# Substitutions in a minibinder against a DUF2508 protein

The binder covers a long helical surface of a DUF2508 domain-containing protein from Oscillospiraceae, where nonpolar side chains mix with charged and polar ones. It has 90 residues and lays two helices against that surface.

Target: MRKYEILANYAHNQREFLEQDIRQLQENLRYRTVSQVDCLELIIAQERLTMFVQVMSDVRHILGKDKPQNTGHNFTENK

Starting binder: MAEEDEEEDPEEDDEEELARRATIARDFLALRAKFQAKAAKRFRAVERLLEDPDATPEQRKFFKILEKQIIKNQIYFMNVLRYFLKLFLQ

This is the structural model for those sequences.
Amino acid sequence: MRKYEILANYAHNQREFLEQDIRQLQENLRYRTVSQVDCLELIIAQERLTMFVQVMSDVRHILGKDKPQNTGHNFTENK
Amino acid sequence: MAEEDEEEDPEEDDEEELARRATIARDFLALRAKFQAKAAKRFRAVERLLEDPDATPEQRKFFKILEKQIIKNQIYFMNVLRYFLKLFLQ
Repeated sequence: MRKYEILANYAHNQREFLEQDIRQLQENLRYRTVSQVDCLELIIAQERLTMFVQVMSDVRHILGKDKPQNTGHNFTENK
Repeated sequence: MAEEDEEEDPEEDDEEELARRATIARDFLALRAKFQAKAAKRFRAVERLLEDPDATPEQRKFFKILEKQIIKNQIYFMNVLRYFLKLFLQ
């Protein structure tokens, strides 16, 4: 069955979505006066991406899979 | 895990599969609780900043945006984990 493929595709698509959100916020900052609120929104979007990556790593660990996000040289990270 | 009894199938490996599903469900729920606890801790910290009578109006605006972001992130990740619970436990 394809649950793990669905998980991998979802993780890939969500990561791209969050990265696109970051690029949009960066682009918005190029065309207007930068405020503290604008910087905060960008930092929050970056933190959301970081949290998503960690959530997917935790989910992969729960499922006992060898499919880290390739960031995961997971076998080596445990060392 | 009230639903283990509905495991329906007469079963050989079903006990092992039920145990695997229960373990996955427990670990997903623990992961969810972990992120809820982190969000709650950040939320309480921001609330203390908002209660500071010396905070400027600009500082209060900044803290309110942080508070909204904590809530938005929590909702986002609750939905992500709910999706995975459905995918792997149904």

Every structure and outcome here is computed, and none is measured. Each mutant is compared with the parent, the best design so far, which is replaced only when a mutant ranks higher. Substituted positions always belong to the binder.

## F to L at position 88

Q: F88, in the second helix, touches target K3, Y4, L7 and L63. What does a smaller hydrophobe do?

A: The ranking holds. L88 keeps L63 and makes a backbone hydrogen bond with K3, while binder L87 picks up target L7, perhaps compensating for the ring.

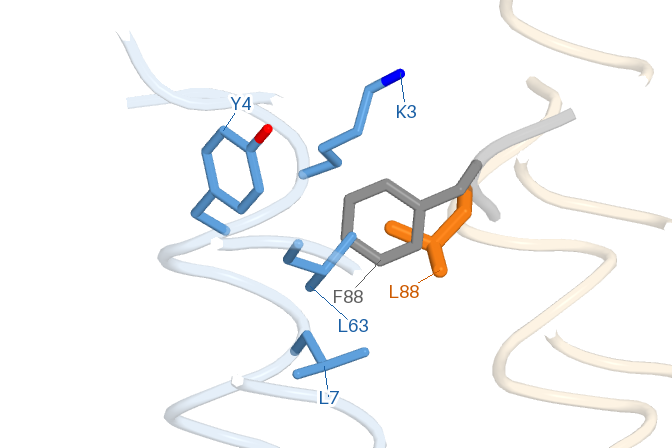
F to L at position 88 with target K3, Y4, L7 and L63; close-ups show old side chains gray, new ones orange and target residues blue. Throughout, dashed lines are the polar contacts of just the one model drawn; some don't hold up in repeat predictions, and the text doesn't count them.

## I to E at position 24, I to V at 65, L to N at 66, Y to K at 83

Q: I24, in the first helix, meets target L63. In the second, I65 and L66 meet target L40, and Y83 meets target Y10. How does this mutant fare?

A: It ranks lower, and its placement is too uncertain to read contacts. Shrinking or polarizing four nonpolar contacts may be responsible, but no substitution can be singled out.

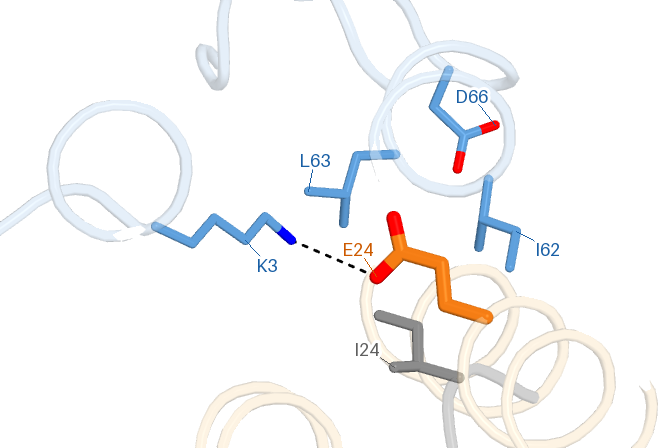
I to E at position 24, with target K3, I62, L63 and D66.

## Q to N at position 69, Y to F at 76

Q: In the second helix, Q69 touches target I44, while Y76 touches target R48 and F52 and hydrogen-bonds to Q14. What follows from trimming both?

A: Little changes. N69 still reaches I44 and F76 retains only F52, so the hydroxyl's bond appears dispensable here.

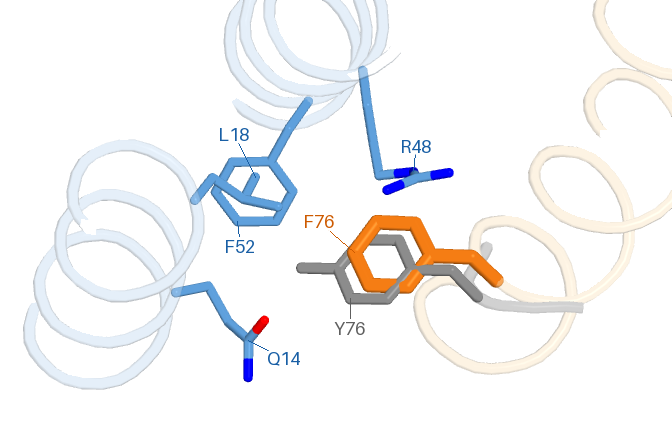
Y to F at position 76, with target Q14, L18, R48 and F52.

## K to L at position 61

Q: K61, in the second helix, has no lasting target contact. What does leucine do?

A: It ranks level with the parent. L61 also finds no partner, and binder Y76 loses target R48 at no evident cost.

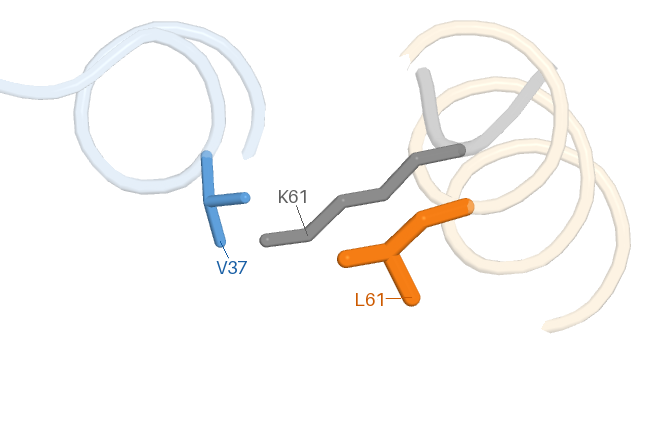
K to L at position 61, with target V37.

## K to Q at position 34, L to Q at 87

Q: K34, in the first helix, forms a salt bridge with target D58; L87, in the second, touches target I6. How do glutamines compare?

A: They leave the ranking about the same. Q34 loses the bridge and Q87 moves to target L7. Binder R42's bridge to target E47 and two nonpolar contacts also lapse, suggesting that neither bridge is essential.

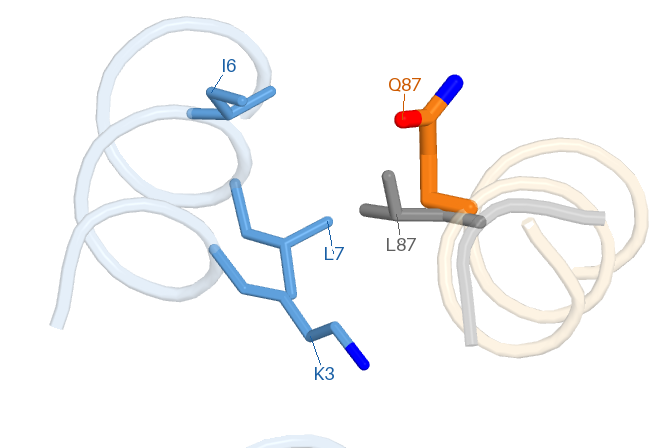
L to Q at position 87, with target K3, I6 and L7.

## K to M at position 61

Q: What happens when methionine replaces the unengaged K61?

A: There is no clear change. M61 only grazes target V37, probably too lightly to matter.

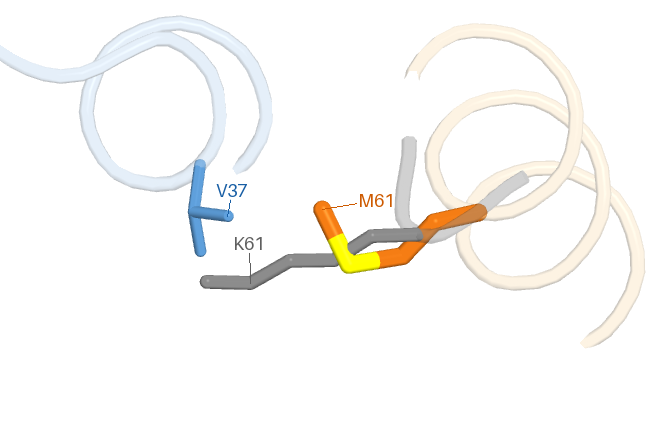
K to M at position 61, with target V37.

## E to P at position 15, F to Y at 35

Q: In the first helix, E15 has no regular partner and F35 rests against target M51 and V55. What do these substitutions bring?

A: They bring a predicted gain, and both are carried forward. Y35 keeps its contacts and hydrogen-bonds to target D58 and the V55 backbone. Binder D27 gains a salt bridge with target K65, and binder I24 moves from target L63 to D66. A hydroxyl suits this boundary between nonpolar and polar surface, although P15, still unengaged, may also contribute.

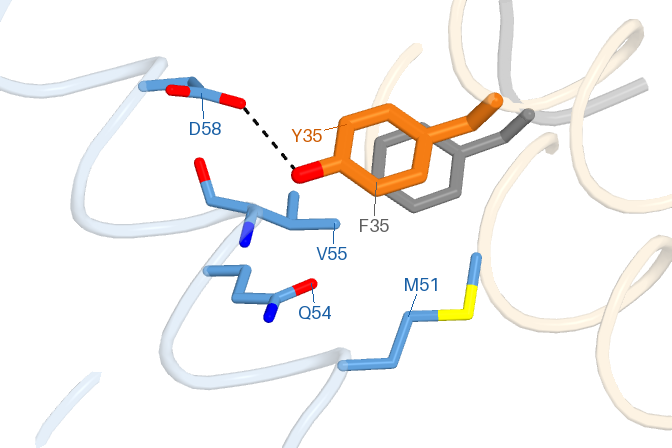
F to Y at position 35, with target M51, Q54, V55 and D58.

## E to P at position 8

Q: E8 lies in a loop, without a stable target contact. What does proline do?

A: The ranking stays put. P8 is likewise clear of the interface, which probably explains why.

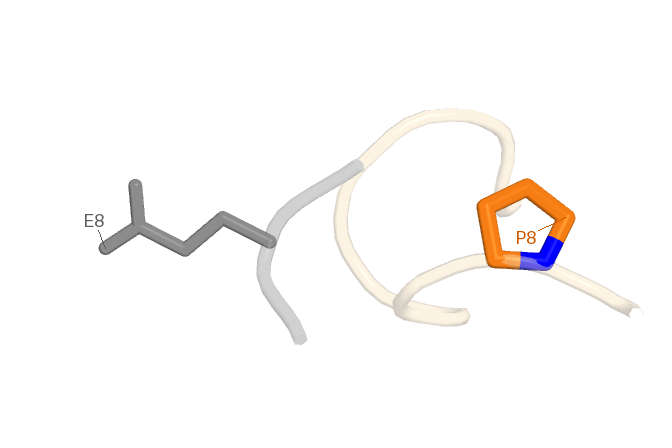
E to P at position 8, with the old binder laid onto the new pose and no target residue close enough to draw.

## L to Q at position 66

Q: L66 lies against target L40. How does a polar side chain fare there?

A: The mutant ranks higher and becomes the parent. Q66 still touches L40, and binder F84 loses target V59. These contacts do not explain the gain.

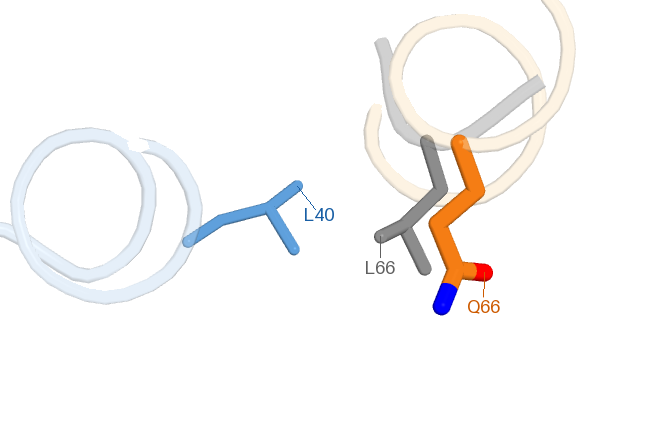
L to Q at position 66, with target L40.

## E to L at position 16, Q to L at 69, N to H at 73, V to H at 80

Q: E16, in the first helix, is unengaged. In the second, Q69 touches target I44, N73 hydrogen-bonds to target R48, and V80 touches target Y10. What is the combined effect?

A: The predicted loss is large. L16 stays free, L69 keeps I44, and H73 trades R48 for target E47 and M51. H80 hydrogen-bonds to Y10 and reaches target Q14 and F52, while binder R42, F62 and Q66 lose contacts. Bulky, polar histidines may fit the central interface poorly, though neither is tested alone.

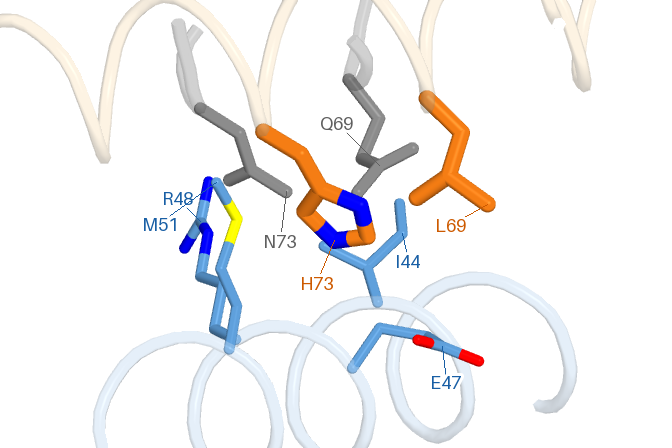
N to H at position 73 and Q to L at 69, with target I44, E47, R48 and M51.

## L to F at position 31, Y to M at 35, R to G at 42, F to Y at 62

Q: In the first helix, L31 touches target D58 and I62, Y35 engages target M51, V55 and D58, and R42 pairs with target E47. F62, in the second, meets target Q36. Where does this mutant rank?

A: It ranks far lower, with no reliable docking position. Crowding at 31, the lost hydroxyl at 35 and a helix-loosening glycine are all plausible causes.

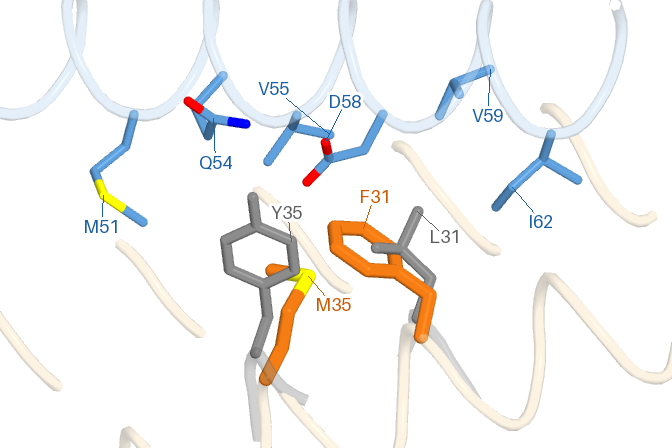
L to F at position 31 and Y to M at 35, with target M51, Q54, V55, D58, V59 and I62.

## R to H at position 42, F to Y at 77, L to Y at 81, L to G at 87

Q: R42 pairs with target E47. In the second helix, F77 touches target R48, M51, F52 and V55, L81 brushes target V55 and V59, and L87 meets target K3 and I6. What results?

A: A large predicted loss results, and the binder shifts. Y77 adds hydrogen bonds to the R48 and F52 backbone and Y81 presses against V55, but H42 loses the bridge and G87 scarcely reaches K3. The tyrosines may overfill the interface, although the four effects cannot be separated.

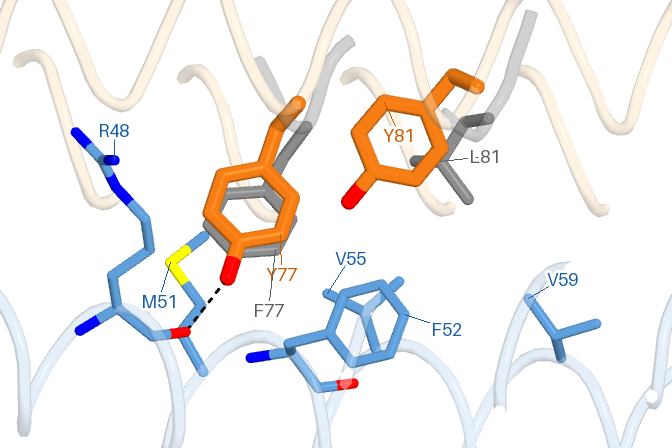
F to Y at position 77 and L to Y at 81, with target R48, M51, F52, V55 and V59.

## E to Y at position 58, K to Y at 61, Q to F at 66, L to V at 81

Q: Along the second helix, E58 grazes target Q36, K61 grazes target V37, Q66 touches target L40, and L81 brushes target V55 and V59. How does this set compare?

A: It ranks lower. Y58 hydrogen-bonds to Q36 and F66 adds target I44, but Y61 remains marginal and V81 loses contact. Binder R21 also nears the like-charged target K3. That repulsion or the smaller residue at 81 might outweigh the added contacts.

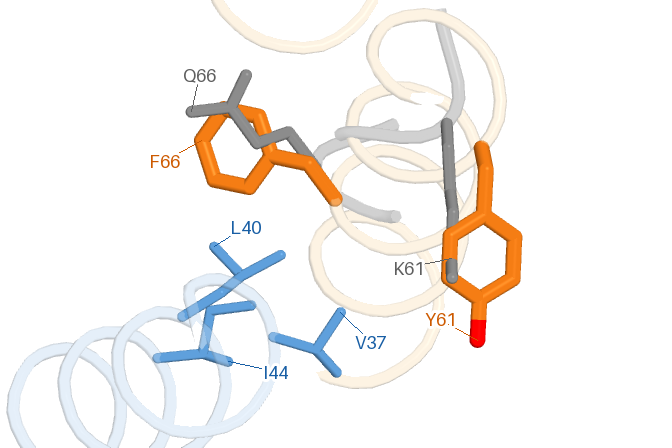
Q to F at position 66 and K to Y at 61, with target V37, L40 and I44.

## R to K at position 42

Q: R42 forms a salt bridge with target E47. What does lysine change?

A: The ranking hardly moves. K42 does not sustain the bridge, again suggesting that it contributes little.

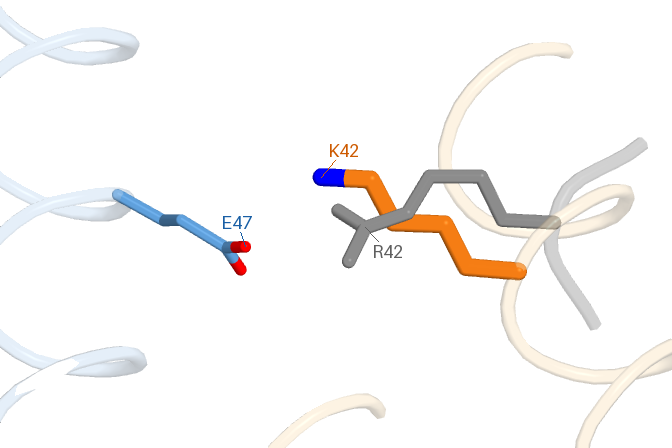
R to K at position 42, with target E47.

## V to I at position 80

Q: V80 touches target Y10. What does one more carbon do?

A: It gives a large predicted gain, and I80 is carried forward. The side chain now reaches target F52 as well as Y10, probably filling space between the rings without adding polarity, as histidine did. Binder L31 gains target V59, while binder F77 and F84 lose target R48 and M56, respectively.

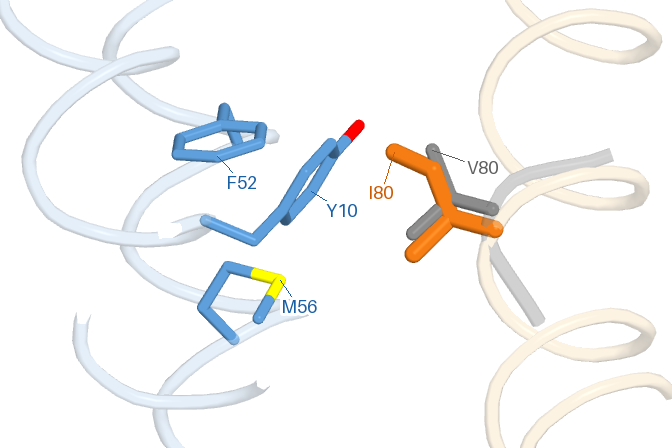
V to I at position 80, with target Y10, F52 and M56.

## D to K at position 27

Q: D27, in the first helix, touches target I62 and pairs with target K65. What does reversing its charge do?

A: It makes no clear difference. K27 loses the bridge but keeps I62, so charge seems unimportant here.

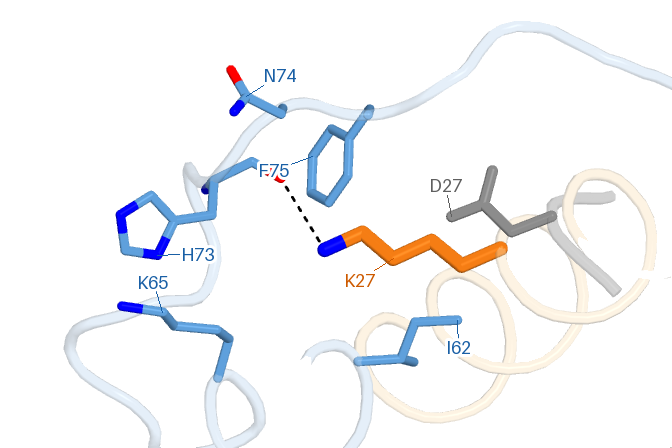
D to K at position 27, with target I62, K65, H73, N74 and F75.

## T to M at position 23

Q: T23, in the first helix, has no consistent target contact. How does methionine fare?

A: Mutant and parent rank alike, presumably because M23 also fails to reach the target.

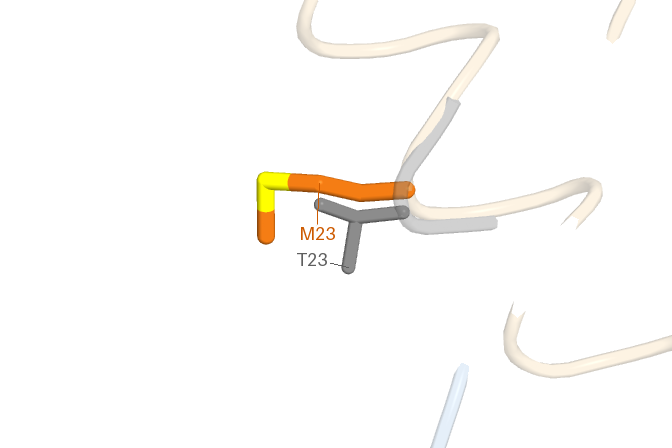
T to M at position 23, with no target residue close enough to draw.

## F to Y at position 88

Q: F88 now touches target K3, Y4 and L63. What does a hydroxyl do?

A: The result is about even. Y88 touches target V59, I62 and L63, with backbone hydrogen bonds involving K3 and V59. As with leucine, this site appears to accept different arrangements.

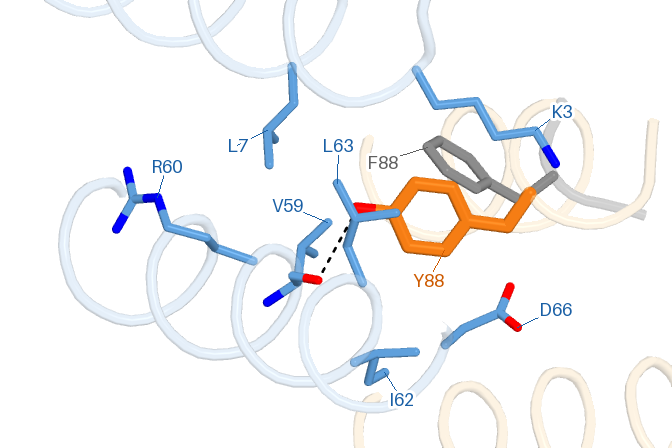
F to Y at position 88, with target K3, L7, V59, R60, I62, L63 and D66.

## E to S at position 6, E to P at 8, D to K at 27, F to L at 62

Q: Loop residues E6 and E8 are unengaged, D27 meets target I62 and K65, and F62 touches target Q36 and L40. How does the combination fare?

A: It ranks higher, and all four substitutions are kept. S6 and P8 stay free, K27 retains only I62, and L62 adds target V37. Binder I24 and F84 regain target L63 and M56, respectively. P8 and K27 were each neutral alone, so a better fit of L62 is plausible, but S6 or a joint effect could be responsible.

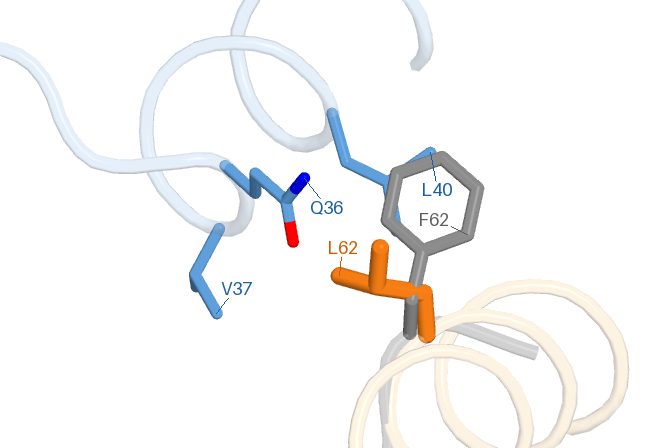
F to L at position 62, with target Q36, V37 and L40.

## The best design

This last mutant is the best overall. It ranks far above the start, with a confidently predicted interface, and carries S6, P8, P15, K27, Y35, L62, Q66 and I80.

Final binder: MAEEDSEPDPEEDDPEELARRATIARKFLALRAKYQAKAAKRFRAVERLLEDPDATPEQRKLFKIQEKQIIKNQIYFMNILRYFLKLFLQ

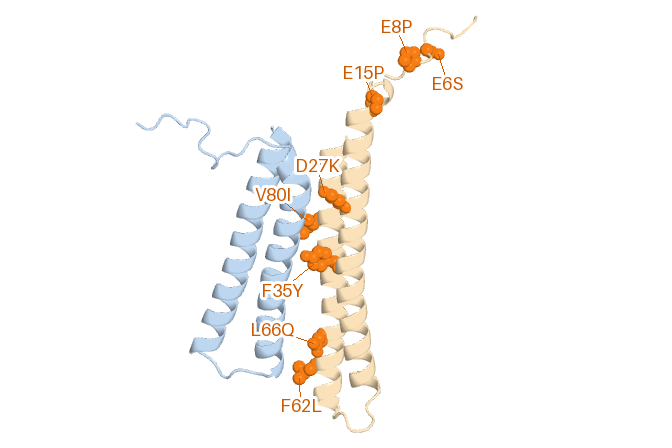
The final complex, with the target pale blue, the binder pale orange and side chains that differ from the start as orange spheres.

## What this target wants

The predictions favor a closely fitted nonpolar core. Binder I80, against target Y10 and F52, gives the clearest single gain. Around it, F77 covers target M51, F52 and V55, F84 covers target L7, Y10 and M56, and Y76 supplies a ring beside F52. Binder I24, F28 and L31 cover the patch formed by target V59, I62 and L63.

At the margins, the favored binder has tyrosine at 35 and asparagine at 73, hydrogen-bonding to target D58 and R48, respectively. Near target L40, it has aliphatic residues at 62 and 65 and glutamine at 66. Position 88 accepts F, L or Y, and the salt bridges from 27, 34 and 42 appear optional.

The predictions argue against crowding the core with bulky polar rings, removing several nonpolar contacts together, or placing glycine in the helices, although these warnings all come from combined substitutions. Extra hydrogen bonds alone do not ensure a predicted gain, and neither do hydrophobes that scarcely reach the target.